Interviewer: The target's only cysteine sits in a loop at the site we are discussing. The protein is a putative Se/S carrier protein-like domain-containing protein from Desulfuribacillus, possibly just one domain, and the binder is a nanobody.

The target: MNRNYNRLLTFDSTHQALQLETILDTMDIDFDIRPIPPALYAGCGLAIEFKSEDIDTVKQAITEHQVVSKSFYKKVDKQYIEL

The starting nanobody: QVQLVQSGGGLVQAGGSLRLSCAASVRISSFLKMGWYRQAPGKQRELVADITYGGRTNYADSGKGRFTISRDNAKNTVYLQMNRLKPEDTAVYYCHAESFRGGGDEAWGQGTQVTVSS

Predicted complex (target, then binder):
Amino acid sequence: MNRNYNRLLTFDSTHQALQLETILDTMDIDFDIRPIPPALYAGCGLAIEFKSEDIDTVKQAITEHQVVSKSFYKKVDKQYIEL
Amino acid sequence: QVQLVQSGGGLVQAGGSLRLSCAASVRISSFLKMGWYRQAPGKQRELVADITYGGRTNYADSGKGRFTISRDNAKNTVYLQMNRLKPEDTAVYYCHAESFRGGGDEAWGQGTQVTVSS
């Protein structure tokens, strides 16, 4: 289990996040699903975190499967910067 | 208040098997993830395995290929099947559940001792 994720993708709905989780689980990338970090949003919502090396693969999966997502972020120290 | 009640630990010889159970006081479909952590004396608590709301399973390298996490929504219970146990698996095992909300909205079981003798 690898926990050095430095990219994060947010969604407007739980359904969208779960949809992408299912798609990415069929691929050979390291990712995790989690609640949106409190630093970004204190309410309910899901995010998918992954490694910077996989960003193009994640974007391709979104395009190919027509997944609706909200925003990409990079993690620098304990802060998130929208890409 | 969510309660997680664990069972199934104990003493076993190396090469043996144990199944840990964790029953929740609420429907487990209310959690984003449920799983198991363990803590050996003098070590930090570490993830062993988890299962997401969508059914995706994750395993730490230490138990990969030997441990299986599963769930039974009807019984509100998550299981960890541990096969081919090694002395290095000796630890207190904790059930964990994480909600869909961020900010540390989580629950922990009481812990159960697993002891693997050589």

How are swaps in the nanobody judged?

Designer: Structures and binding changes alike come from computer predictions, not laboratory measurements. Numbering runs sequentially along each chain, without an antibody scheme.

Interviewer: What happens with tyrosine 59 to phenylalanine in CDR2 and phenylalanine 100 to glycine in CDR3?

Designer: Predicted binding is far weaker, with no reliable pose. Tyr59 only grazes target Met1, whereas Phe100 rests against target Thr14 and Leu46, so losing that ring may matter more.

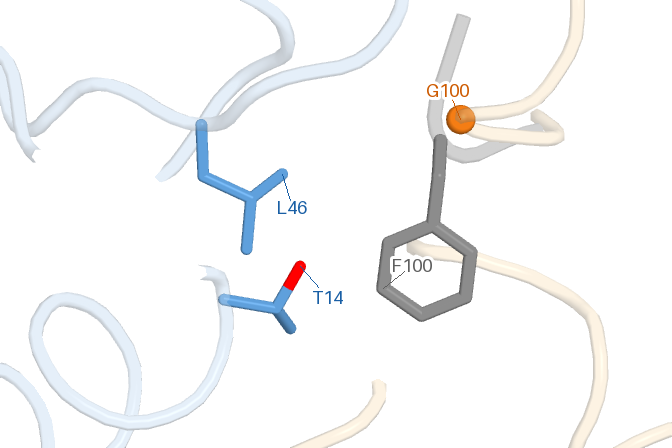
Phenylalanine 100 to glycine on the earlier pose, with the old side chain gray, the new residue orange, and target Thr14 and Leu46 blue. Here and below, any dashes link polar atoms that lie close in one sampled model; some don't hold up in repeat predictions, and the text doesn't count them.

Interviewer: And leucine 32 to phenylalanine in CDR1, with tyrosine 59 to isoleucine?

Designer: That candidate ranks far lower and cannot be placed confidently. Leu32 nestles among target Ile33, Arg34, Pro35 and Leu46, where a ring may be too bulky.

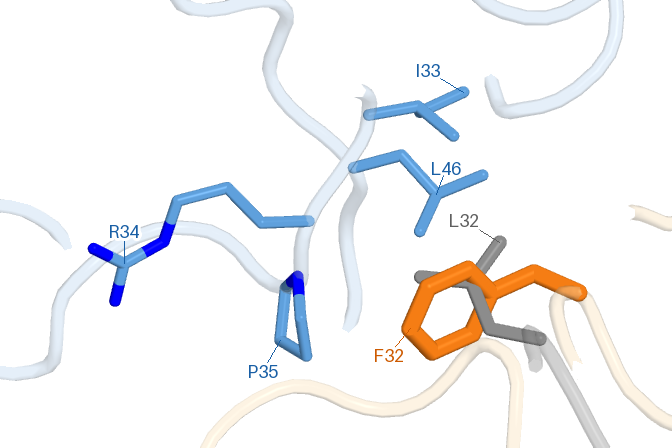
Leucine 32 to phenylalanine beside target Ile33, Arg34, Pro35 and Leu46.

Interviewer: What about leucine 32 to asparagine, with glycine 103 to glutamate in CDR3?

Designer: Much weaker predicted binding, and an uncertain pose. Asparagine brings a polar amide to a largely greasy patch, while glutamate adds charge where glycine skims target Pro38. Either could hurt.

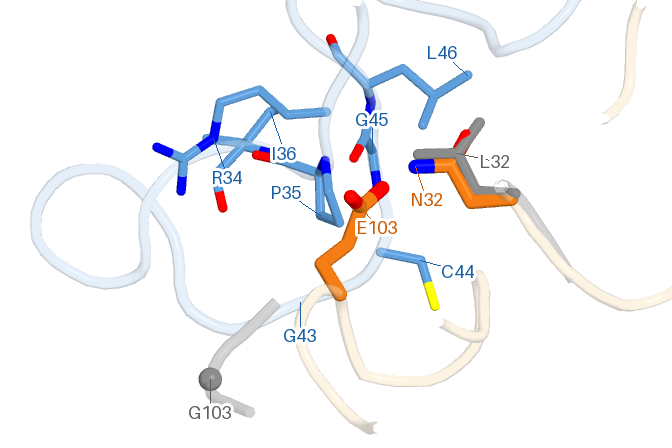
Leucine 32 to asparagine and glycine 103 to glutamate on the earlier pose, near target Pro35, Ile36 and Leu46.

Interviewer: In CDR2, threonine 52 to lysine and tyrosine 53 to histidine?

Designer: The pair ranks far lower, without a dependable pose. Thr52 hydrogen-bonds to target Glu21 and touches Ile33, while Tyr53 leans on target Leu18. Lysine may be too long despite its complementary charge, and histidine is less hydrophobic.

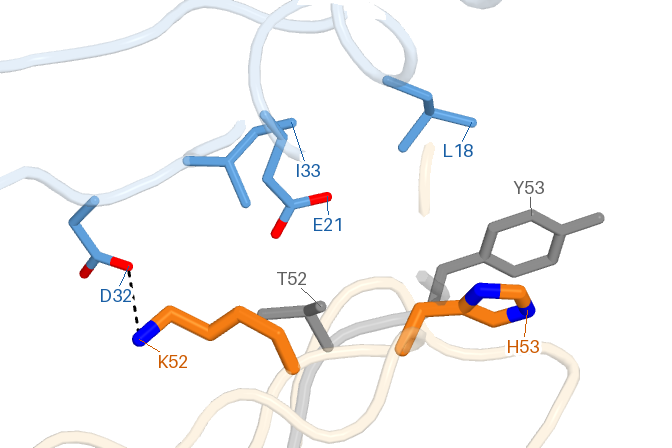
Threonine 52 to lysine and tyrosine 53 to histidine, with target Leu18, Glu21, Asp32 and Ile33.

Interviewer: Glycine 54 to serine in CDR2, with glycine 102 to lysine in CDR3?

Designer: Predicted binding weakens sharply, leaving placement unclear. Gly54 only brushes target Leu18 and Glu21, and Gly102 target Pro35, Ile36 and Pro38. Such faint contacts don't explain the drop.

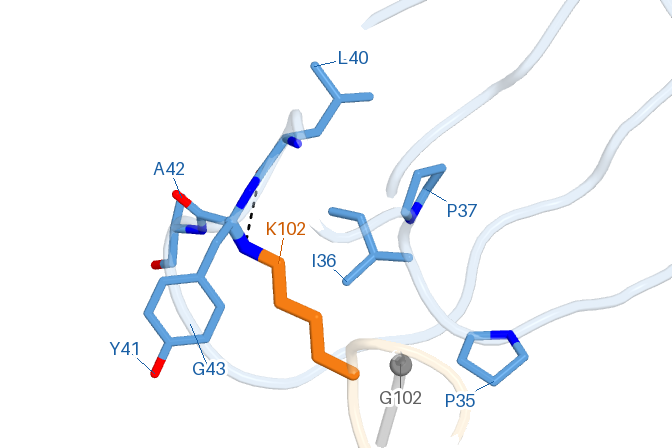
Glycine 102 to lysine near target Pro35, Ile36 and Pro37.

Interviewer: How about glycine 54 to asparagine and arginine 56 to lysine, both in CDR2?

Designer: It ranks far lower, with no trustworthy pose. Arg56 lies against target Glu21, forms a salt bridge with Asp25 and hydrogen-bonds to the target's Phe31 backbone. Lysine keeps the charge but may not manage both bonds, though Asn54 could also be responsible.

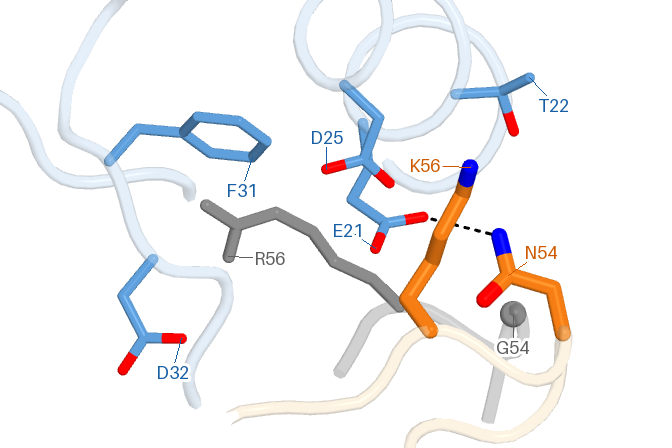
Arginine 56 to lysine and glycine 54 to asparagine, near target Glu21, Asp25 and Phe31.

Interviewer: Tyrosine 59 to phenylalanine with glycine 102 to arginine?

Designer: Predicted binding is weaker. Arg102 gains contact with target Ile36, while Phe59 touches nothing consistently, so the cause is unclear. The milder loss hints that removing Phe100 contributes to the first candidate's fall.

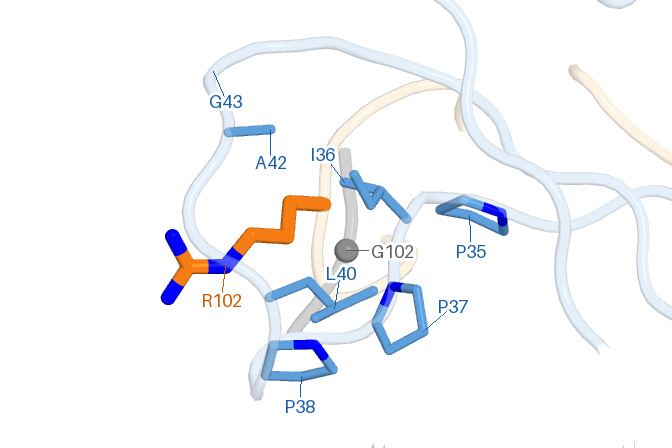
Glycine 102 to arginine near target Pro35, Ile36 and Pro38.

Interviewer: Tyrosine 59 to threonine with phenylalanine 100 to leucine?

Designer: This ranks much lower, its pose unresolved. Leucine is hydrophobic but may not cover target Thr14 and Leu46 as the ring does. Threonine's share is unknown.

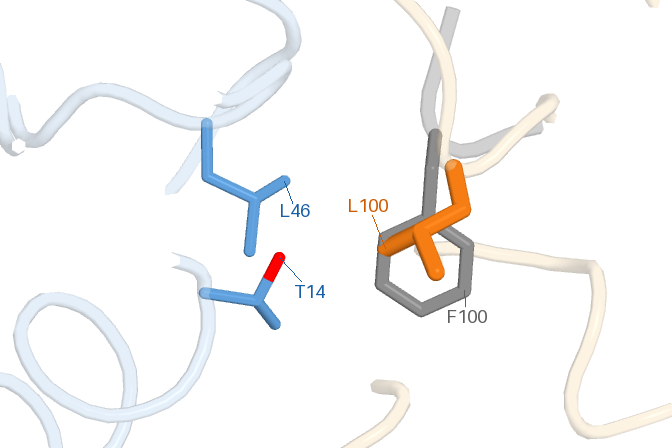
Phenylalanine 100 to leucine beside target Thr14 and Leu46.

Interviewer: What comes of threonine 52 to serine and phenylalanine 100 to tyrosine?

Designer: The ranking is essentially unchanged, but the nanobody shifts. Ser52 hydrogen-bonds to target Asp32 instead of Glu21, and Tyr100 moves onto target Pro35. Tyr53 gains target Arg34 and Pro35, while Leu32 loses target Ile33, Pro35 and Leu46. Gains and losses seem to cancel, and the start remains the best design so far.

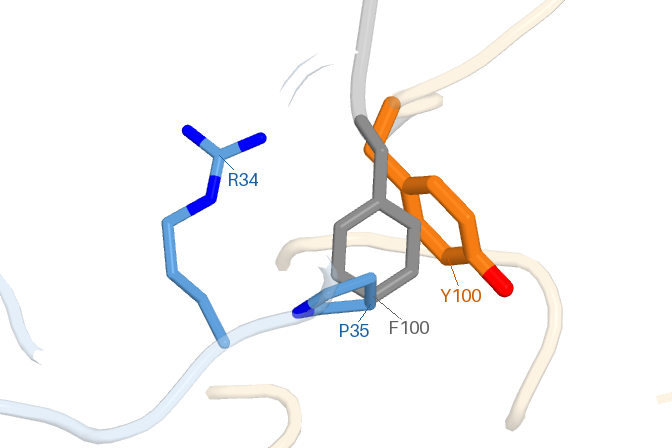
Phenylalanine 100 to tyrosine near target Arg34 and Pro35, with the old binder overlaid on the new pose.

Interviewer: Tyrosine 53 to tryptophan and arginine 56 to serine?

Designer: Far weaker predicted binding, with no settled placement. Serine cannot form the salt bridge to target Asp25, and tryptophan may crowd target Leu18.

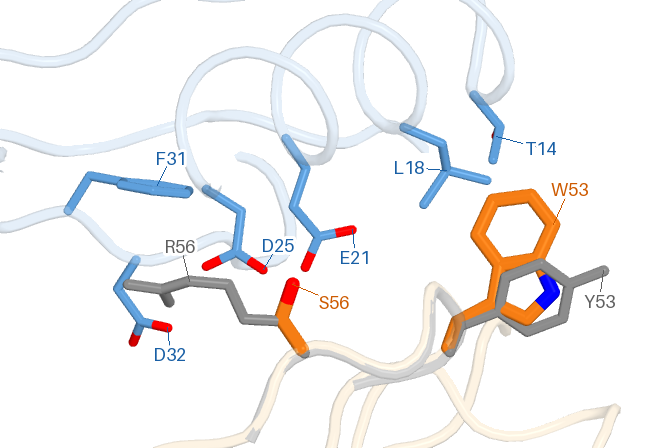
Tyrosine 53 to tryptophan and arginine 56 to serine on the earlier pose, near target Leu18, Asp25 and Phe31.

Interviewer: Tyrosine 59 to leucine, with serine 99 to glycine in CDR3?

Designer: This ranks higher and becomes the best design so far. Before and after, position 59 only grazes target Met1 and position 99 target Pro35, so contacts don't explain the gain. Both swaps carry forward.

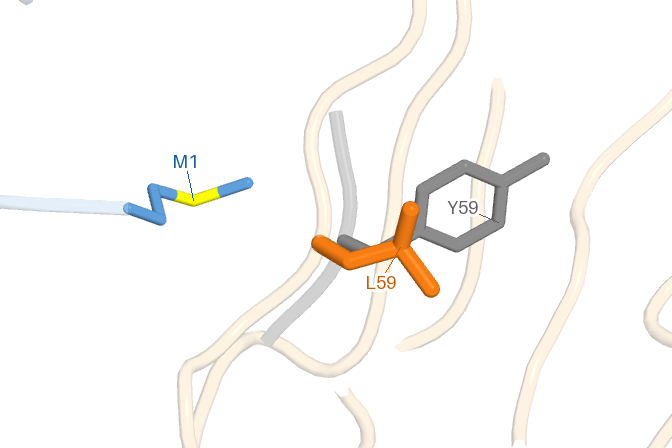
Tyrosine 59 to leucine beside target Met1.

Interviewer: From there, aspartate 50 to glutamate and arginine 56 to proline, in CDR2?

Designer: The candidate ranks far lower and lacks a convincing pose. Asp50 has no consistent partner in the best design so far. Proline removes arginine's bonds to target Asp25 and Phe31 and may distort the loop.

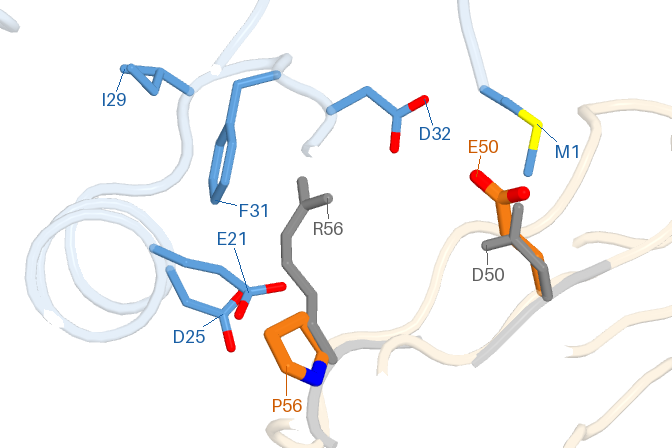
Arginine 56 to proline and aspartate 50 to glutamate on the earlier pose, near target Asp25, Phe31 and Asp32.

Interviewer: Also in CDR2, glycine 54 to leucine and asparagine 58 to glycine?

Designer: Predicted binding is stronger, and both swaps are kept. Where glycine merely skims target Glu21, Leu54 settles against target Leu18, plausibly burying hydrophobic helix surface. Gly58 loosens asparagine's contact with target Met1, and framework Leu47 now meets target Arg3. Neither swap can take sole credit.

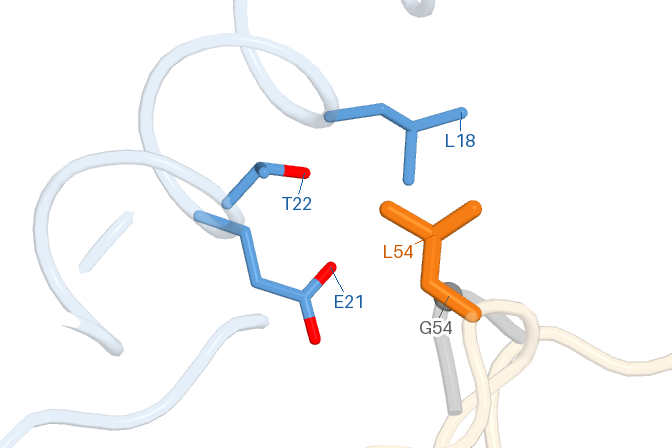
Glycine 54 to leucine beside target Leu18, Glu21 and Thr22.

Interviewer: Lysine 33 to arginine in CDR1, with phenylalanine 100 to tyrosine?

Designer: It ranks far below the best design so far, with an uncertain pose. Lys33 forms a salt bridge with target Asp32 and hydrogen-bonds to the target's Ile33 backbone. Arginine may not fit that geometry, and tyrosine's hydroxyl may suit the Thr14 and Leu46 patch of the target poorly.

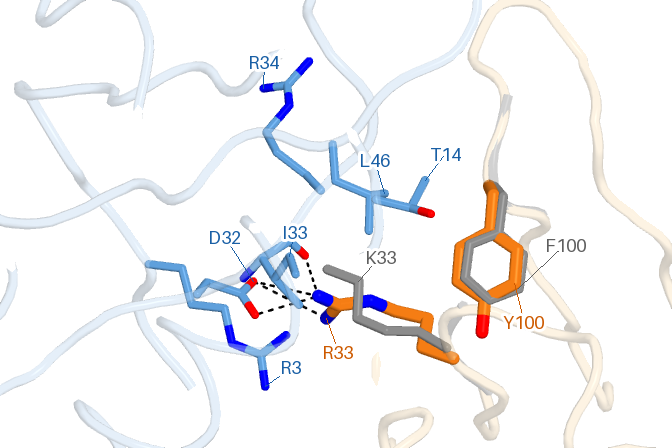
Lysine 33 to arginine and phenylalanine 100 to tyrosine, near target Thr14, Asp32, Ile33 and Leu46.

Interviewer: In CDR3, arginine 101 to valine and glycine 102 to asparagine?

Designer: Predicted binding weakens. Arg101 lies against that lone target cysteine, Cys44, whereas valine just brushes target Pro35. Asn102 gains a hydrogen bond to the target's Ile36 backbone and contact with its Pro38, apparently without compensating.

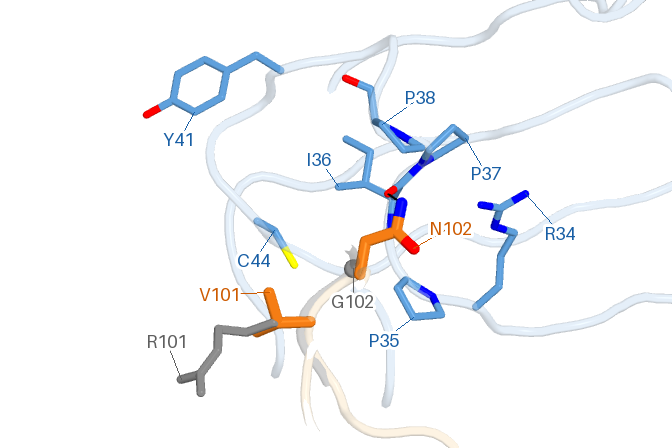
Arginine 101 to valine and glycine 102 to asparagine, near target Pro35, Ile36, Pro38 and Cys44.

Interviewer: Leucine 59 to phenylalanine and phenylalanine 100 to aspartate?

Designer: That ranks far lower, with no credible placement. Leu59 by now shares a backbone hydrogen bond with target Met1, which phenylalanine could in principle keep. Replacing a ring with a charge beside target Leu46 seems the likelier problem.

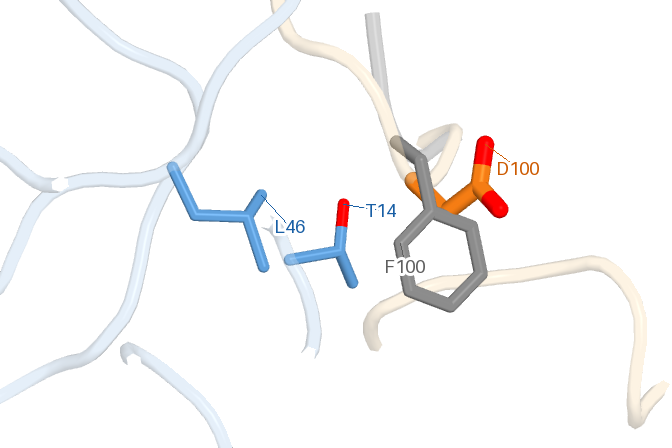
Phenylalanine 100 to aspartate on the earlier pose, beside target Thr14 and Leu46.

Interviewer: Which design is best overall?

Designer: The one combining glycine 54 to leucine, asparagine 58 to glycine, tyrosine 59 to leucine and serine 99 to glycine. It ranks far above the start, with a moderately confident predicted interface.

Its sequence: QVQLVQSGGGLVQAGGSLRLSCAASVRISSFLKMGWYRQAPGKQRELVADITYLGRTGLADSGKGRFTISRDNAKNTVYLQMNRLKPEDTAVYYCHAEGFRGGGDEAWGQGTQVTVSS

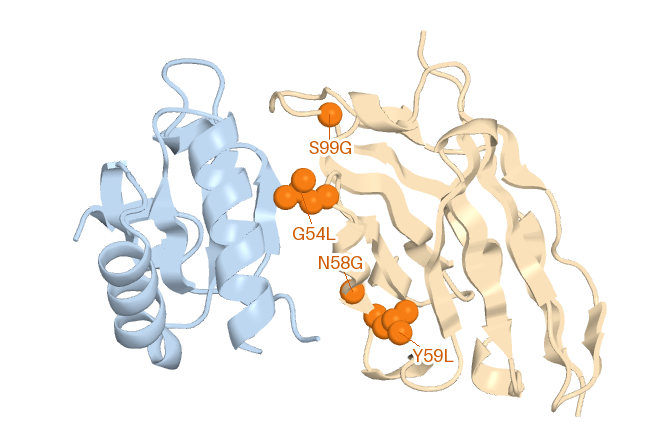
The final complex, with the target pale blue, the binder pale orange and changed side chains as orange spheres.

Interviewer: So what does this target want from a binder?

Designer: The predictions favor hydrophobic cover: Leu32 against target Ile33, Pro35 and Leu46, Phe100 against target Thr14 and Leu46, and Tyr53 with Leu54 on target Leu18. Around these, they favor well-fitted polar partners: Lys33 for target Asp32, Asp50 for target Arg3, Thr52 for target Glu21, and Arg56 for target Asp25 and the Phe31 backbone. Arg101 covers target Cys44, while the Leu59 backbone and Asp61 hold target Met1.

Since every swap comes paired, the cautions are inferences. The predictions favor keeping Leu32 and Arg56, and avoiding a non-aromatic residue at binder position 100 or added side chains at 102. Even a swap that preserves charge or adds contacts should not be assumed safe.